# Mutating a nanobody against a zinc ribbon protein

The target is a zinc ribbon domain-containing protein from Eubacteriales.

Target sequence: MFEKLHSTSQYKIVEETANGRRYCFYCDVSKTAVFTTGPVCADSPETELLLAWGQARSYFNGCSECGRWIRDEAYNIDEMKCIECAPNKIIPRFCTDCGSPLESGTDRCPRCGRQPGNRVAAG

Starting nanobody, numbered sequentially along its chain: QVQLQESGGGLVQAGGSLRLSCAASGSDGPLPRMGWYRQAPGKQRELVAVIMGGGTYYADSVKGRFTISRDNAKNTVYLQMDSLRPEDTAVYYCNARDWGGFGDHYWGQGTQVTVSS

All structures and binding effects here are computed, not measured.

## M52→I, G54→D and G100→D

In CDR2, M52 rests against the target's Y59, which G54 only grazes; in CDR3, G100 brushes the target's R57. What happens to binding when the nanobody carries these three mutations?

Binding probably improves, and this becomes the current lead. The pose shifts, and I52 covers both S58 and Y59 on a target helix. Neither aspartate makes a lasting contact, so the branched isoleucine may be the help, though nothing isolates it.

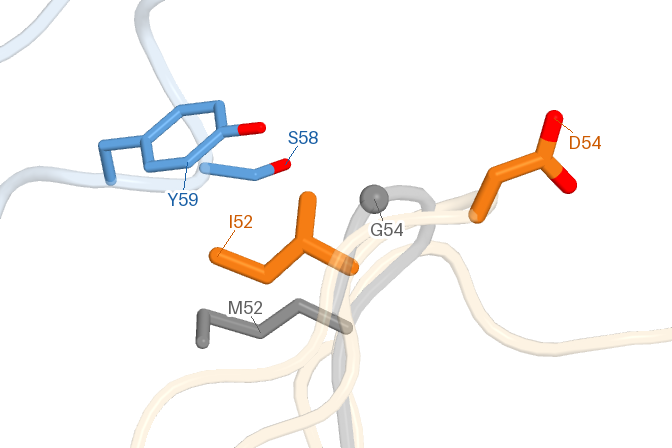
M52→I and G54→D beside target S58 and Y59, with old side chains gray, new ones orange and target residues blue. The close-ups each come from a single predicted structure, whose polar contacts are dashed; the text counts only contacts that most of the models share.

## I52→Q and Y57→S

I52 lies against target S58 and Y59, while CDR2's Y57 packs and hydrogen-bonds with Y59. Will the target be bound less tightly after these mutations?

Yes, far less tightly, by prediction, so the lead stands. No reliable pose emerges. Both mutations remove nonpolar surface beside Y59, and either could be responsible.

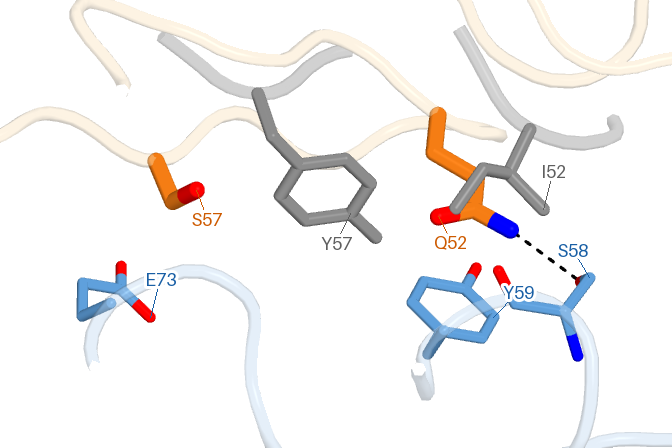
I52→Q and Y57→S with target S58, Y59 and E73.

## R33→N and F102→N

CDR1's R33 forms a salt bridge with target D72, lies against S58 and hydrogen-bonds to its backbone. CDR3's F102 has no stable contact. Does this pair compromise binding?

Yes, predicted binding is badly compromised, and the pair is dropped. The complex cannot be placed with confidence. Asparagine lacks arginine's reach and charge, making position 33 the likelier cause.

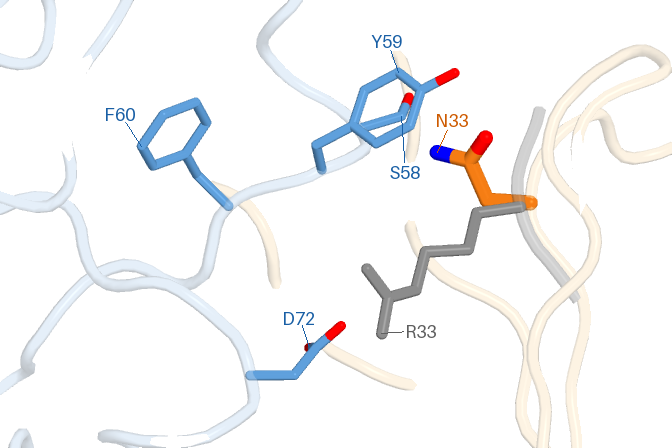
R33→N with target S58, Y59, F60 and D72.

## Y58→I

The nanobody's Y58, in CDR2, holds no lasting contact with the target. How does binding respond to isoleucine here?

It probably stays level, and the lead is unchanged. I58 does not engage the target either, which may explain the indifference. Its neighbour Y57 trades packing on target Y59 for a hydrogen bond to E73.

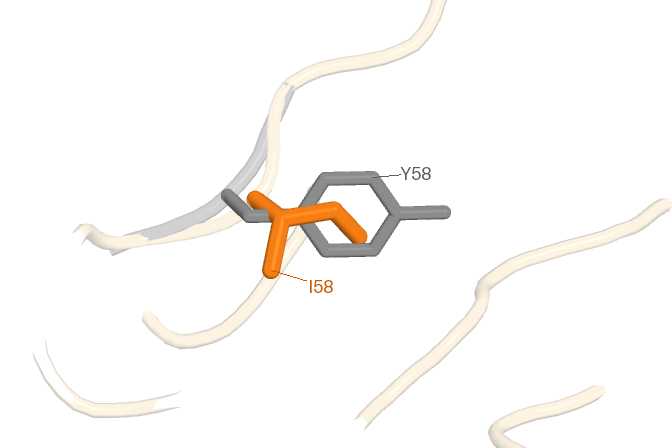
Y58→I, with no target residue near enough to draw.

## P32→F, I52→Y and H105→V

CDR1's P32 skims target S58, I52 covers S58 and Y59, and CDR3's H105 leans on target I77. Will these mutations loosen the hold?

Yes, the computed hold is much looser, and none is kept. No trustworthy pose is found. Two new aromatic rings may crowd the helix, or valine may serve I77 poorly.

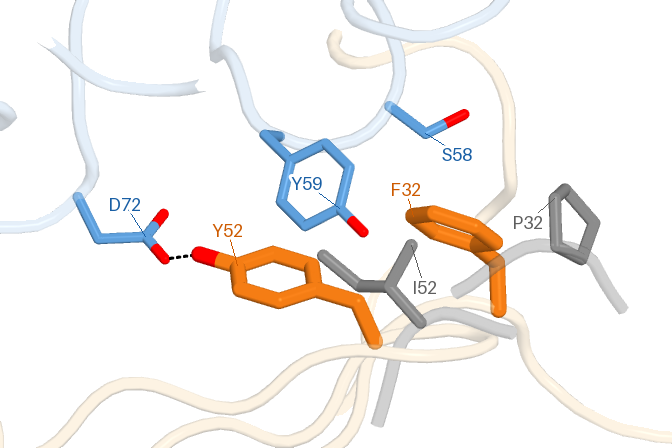
I52→Y and P32→F with target S58, Y59 and D72.

## Y57→S

The nanobody's Y57 still packs and hydrogen-bonds with target Y59. Does serine, introduced alone, compromise binding?

It doesn't; it strengthens predicted binding and gives a new lead. S57 makes no steady contact, so the contacts do not explain the gain. The result does point to I52→Q as the trouble in the earlier pair.

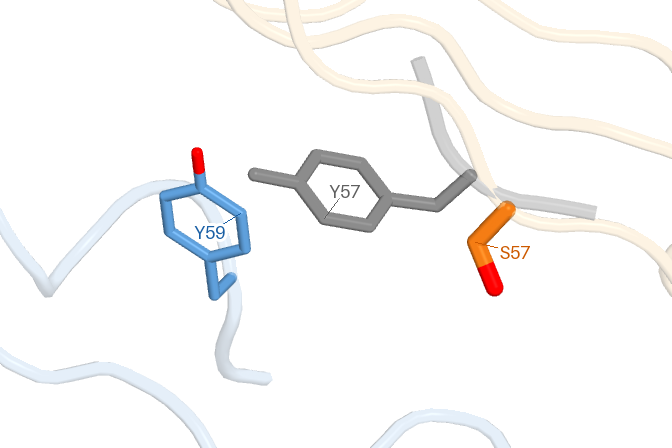
Y57→S beside target Y59.

## H105→L

H105 sits against I77 in a target loop. What happens to binding with leucine in its place?

Binding probably deteriorates sharply, so histidine stays. L105 touches both I77 and M80, but the pose shifts and two backbone hydrogen bonds disappear: nanobody R45 to target D78, and nanobody W99 to target R57. The extra hydrophobic contact seems to cost the wider fit.

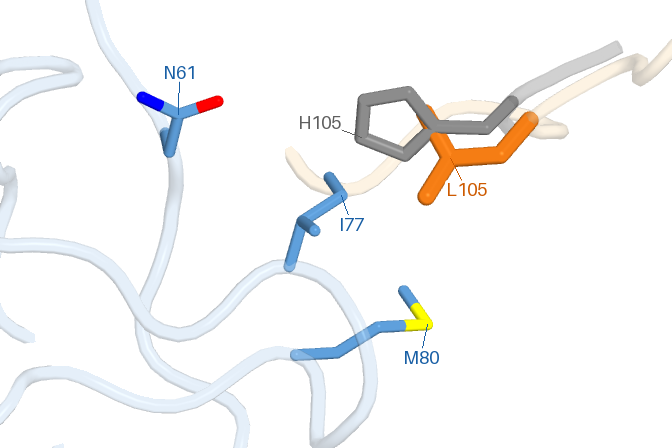
H105→L with target N61, I77 and M80.

## R97→D, W99→L and F102→M

In CDR3, R97 hydrogen-bonds to target N61 and the F60 backbone, W99's backbone bonds to target R57, and F102 now rests on target F2 and L5. Will the target be bound less tightly?

Yes, the prediction is far weaker, and the lead remains. No dependable pose survives. Aspartate cannot donate arginine's hydrogen bonds, a plausible cause, although two aromatic rings are lost as well.

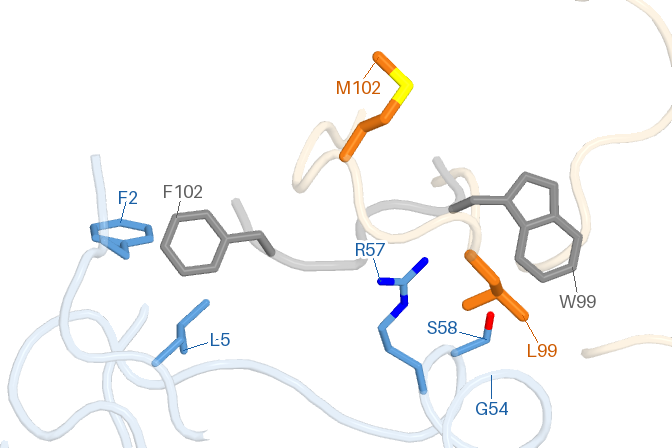
F102→M and W99→L with target F2, L5, G54, R57 and S58.

## R33→V

R33 links the target's S58 and D72. Does valine here compromise binding?

Yes, severely in the model, and arginine is retained. The nanobody has no convincing pose. This lone mutation shows that R33 matters, presumably because a short nonpolar side chain supplies neither its salt bridge nor its hydrogen bond.

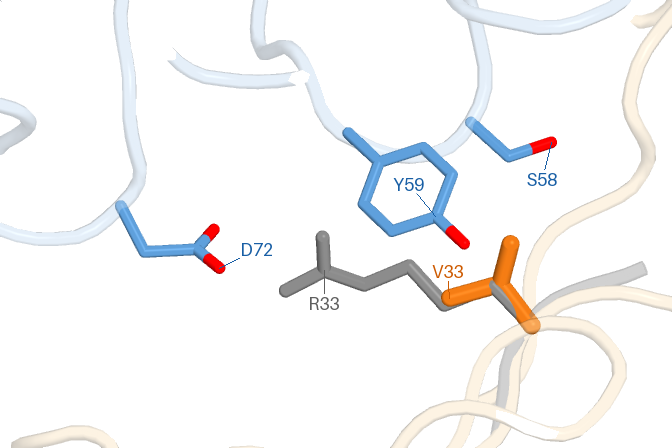
R33→V with target S58, Y59 and D72.

## Y58→I, F102→P and G103→N

The nanobody's Y58 has no steady partner, F102 lies on target F2 and L5, and G103 grazes target F2 and M80. What becomes of binding?

It probably improves, and all three enter the lead. P102 packs on target W69, while N103 touches M80 and G62 and hydrogen-bonds to the G62 backbone. Target R111 gains a bond to I58's backbone and a salt bridge with nanobody D60. Proline may also stiffen CDR3, but the credit cannot be divided.

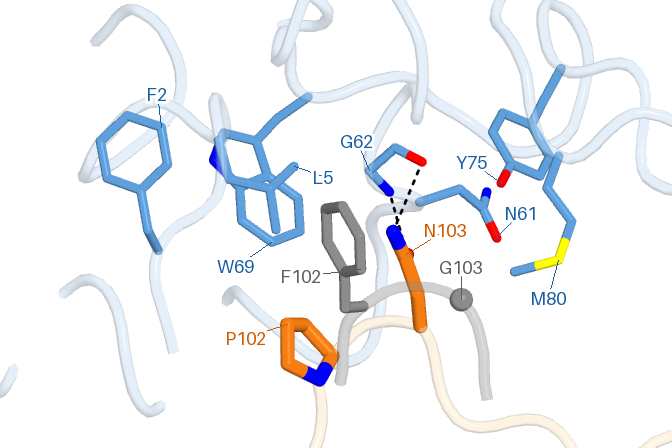
F102→P and G103→N with target F2, L5, N61, G62, W69, Y75 and M80.

## P32→L, I52→S and P102→F

P32 barely reaches target S58, I52 covers S58 and Y59, and P102 meets target W69. Will binding be less tight after these mutations?

Yes, it is expected to be much less tight, and they are set aside. L32 still only skims S58, S52 hydrogen-bonds to it, and F102 spreads over target F2, L5, R57 and W69. Yet nanobody R45 loses its backbone bond to D78, D60 its bridge to R111, and N103 its bond to G62. These losses apparently outweigh the local gains.

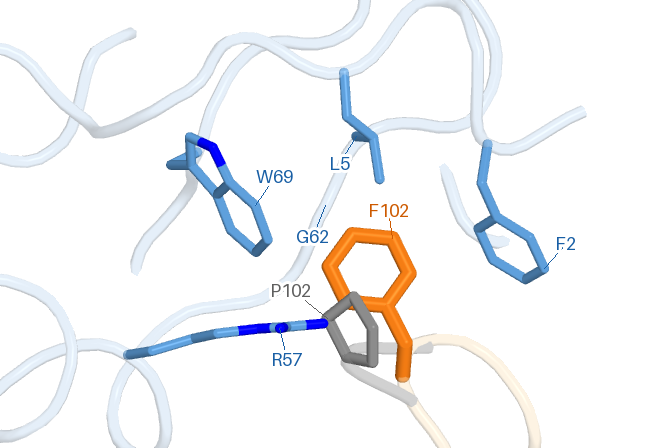
P102→F with target F2, L5, R57, G62 and W69.

## R33→K, I52→T and P102→F

R33 holds target S58 and D72, I52 rests on S58 and Y59, and P102 on W69. Is binding compromised by this combination?

Yes, modelled binding declines, and the lead is kept. K33 preserves the salt bridge and hydrogen bond, and T52 keeps the packing, which may limit the damage. However, the pose moves, F102 finds no stable partner, and the R45 backbone bond and D60 salt bridge vanish again.

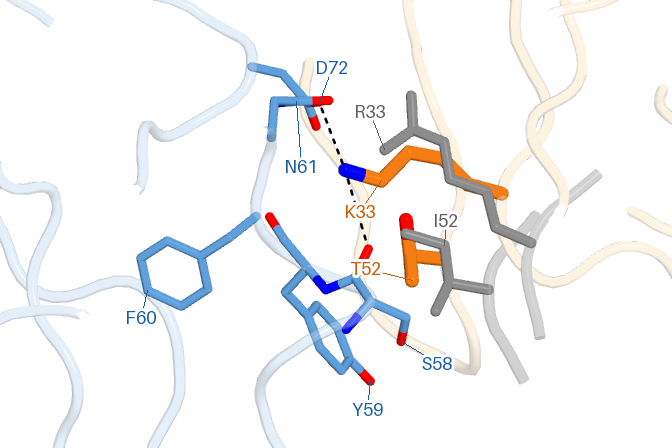
R33→K and I52→T with target S58, Y59, F60, N61 and D72.

## R97→S and N103→Q

R97 hydrogen-bonds to target N61 and the S58 and F60 backbones; N103 engages target G62 and M80. What happens to binding when both change?

It probably deteriorates, so neither is adopted. Neither new residue keeps a steady contact, and as the pose shifts P102 leaves target W69. A new salt bridge from nanobody D104 to target R57 seems insufficient compensation.

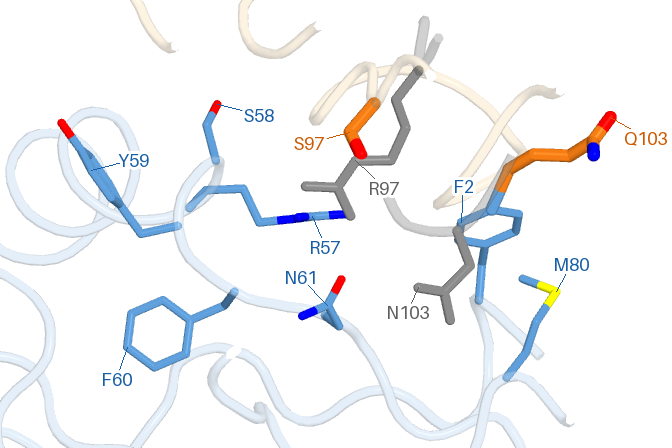
N103→Q and R97→S with target F2, R57, S58, Y59, F60, N61 and M80.

## G55→I and G101→D

Neither CDR2's G55 nor CDR3's G101 touches the target consistently. Will it be bound less tightly once they carry side chains?

No, more tightly, according to the prediction, and this is the new lead. I55 only brushes target Y59, and D101 target R57, too little to explain the gain. Less flexible loops or a negative charge near R57 might contribute.

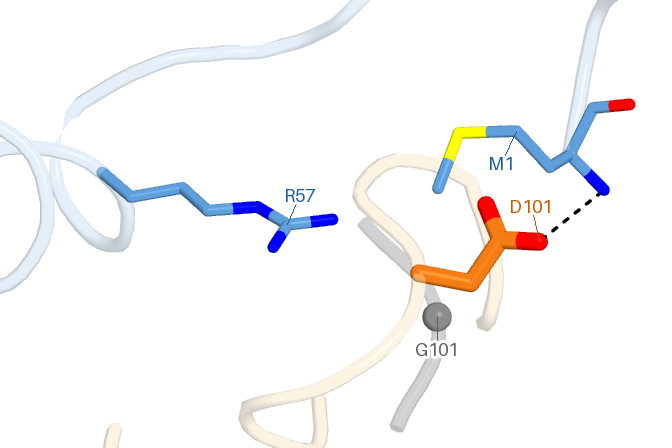
G101→D with target M1 and R57.

## R33→P, D101→E and N103→L

R33 grips target S58 and D72, D101 skims target R57, and N103 rests on M80. Do these mutations compromise binding?

Yes, computed binding falls steeply, and the lead stays. No pose is credible. Proline offers none of R33's polar contacts, which could suffice as an explanation.

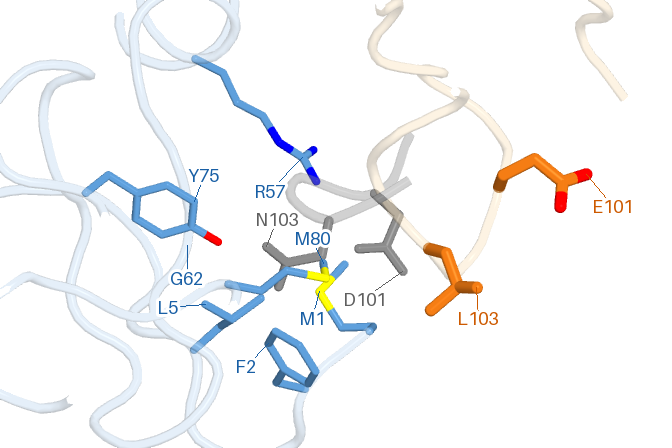
N103→L and D101→E with target M1, F2, L5, R57, G62, Y75 and M80.

## R33→Y and R97→G

R33 engages target S58 and D72, and R97 bonds to target F60 and N61. How does binding fare with tyrosine and glycine?

It probably deteriorates greatly, and both are discarded. The pose becomes uncertain, likely because two neighbouring sets of polar contacts go at once.

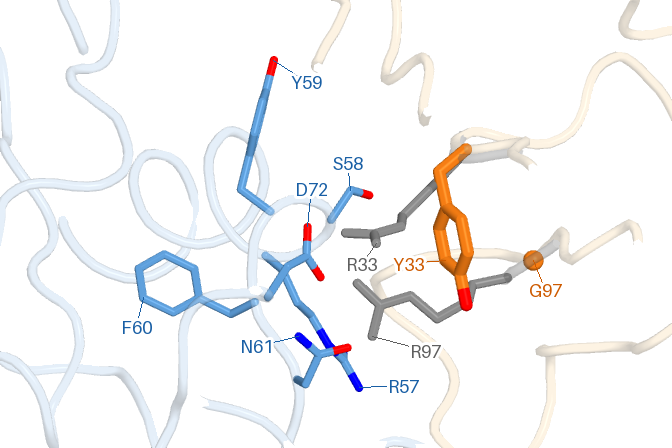
R33→Y and R97→G with target R57, S58, Y59, F60, N61 and D72.

## I52→M, R97→M and N103→Y

I52 covers target S58 and Y59, R97 bonds to F60 and N61, and N103 touches M80. Will the target be held less tightly?

Yes, far less tightly by prediction, leaving the lead in place. No secure pose is obtained. Methionine at 97 has length without hydrogen-bond donors, and tyrosine may crowd position 103, but their effects are not separated.

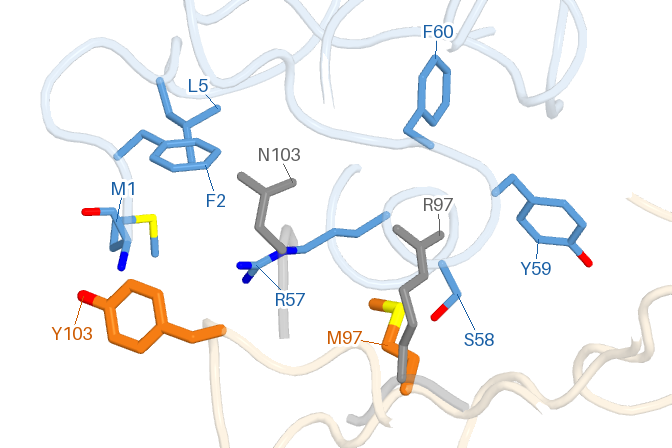
N103→Y and R97→M with target M1, F2, L5, R57, S58, Y59 and F60.

## What this target wants

The best design comes from the G55→I and G101→D round and also carries M52→I, G54→D, Y57→S, Y58→I, G100→D, F102→P and G103→N. Its interface is modelled with confidence, and its predicted binding is far better than at the start.

Final sequence: QVQLQESGGGLVQAGGSLRLSCAASGSDGPLPRMGWYRQAPGKQRELVAVIIGDITSIADSVKGRFTISRDNAKNTVYLQMDSLRPEDTAVYYCNARDWDDPNDHYWGQGTQVTVSS

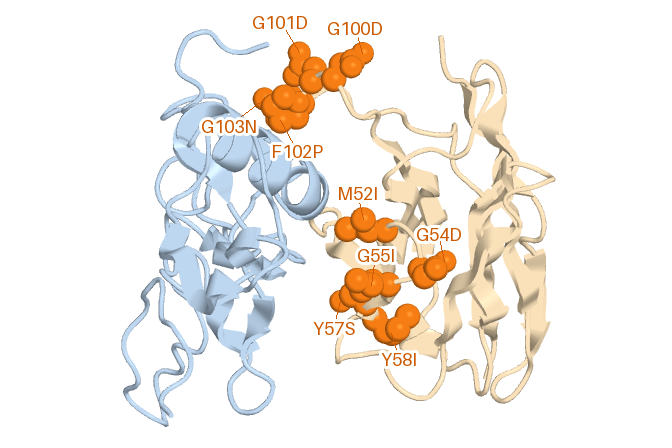
The final complex, with the target pale blue, the nanobody pale orange and side chains that differ from the start as orange spheres.

The predictions favor two long, positive hydrogen-bond donors on the nanobody: R33 for target S58 and D72, and R97 for target F60 and N61. Lysine can reproduce R33's polar contacts, but every variant replacing either arginine fares worse, though R97 is never changed alone.

Around them, the predictions favor compact side chains: I52 on target S58 and Y59, a small serine at 57, P102 on target L5 and W69, and N103 on target M80. The backbones of nanobody W99 and D100 bond to target R57. Nanobody Y37, H105 and W107 surround target I77, while framework R45 pairs with target D78 and L47 rests on target D72.

The models argue against short or uncharged residues at 33 and 97, leucine at 105 and, less certainly, replacing I52 or P102. Above all, they disfavor extra local packing that comes at the expense of hydrogen bonds elsewhere in the interface.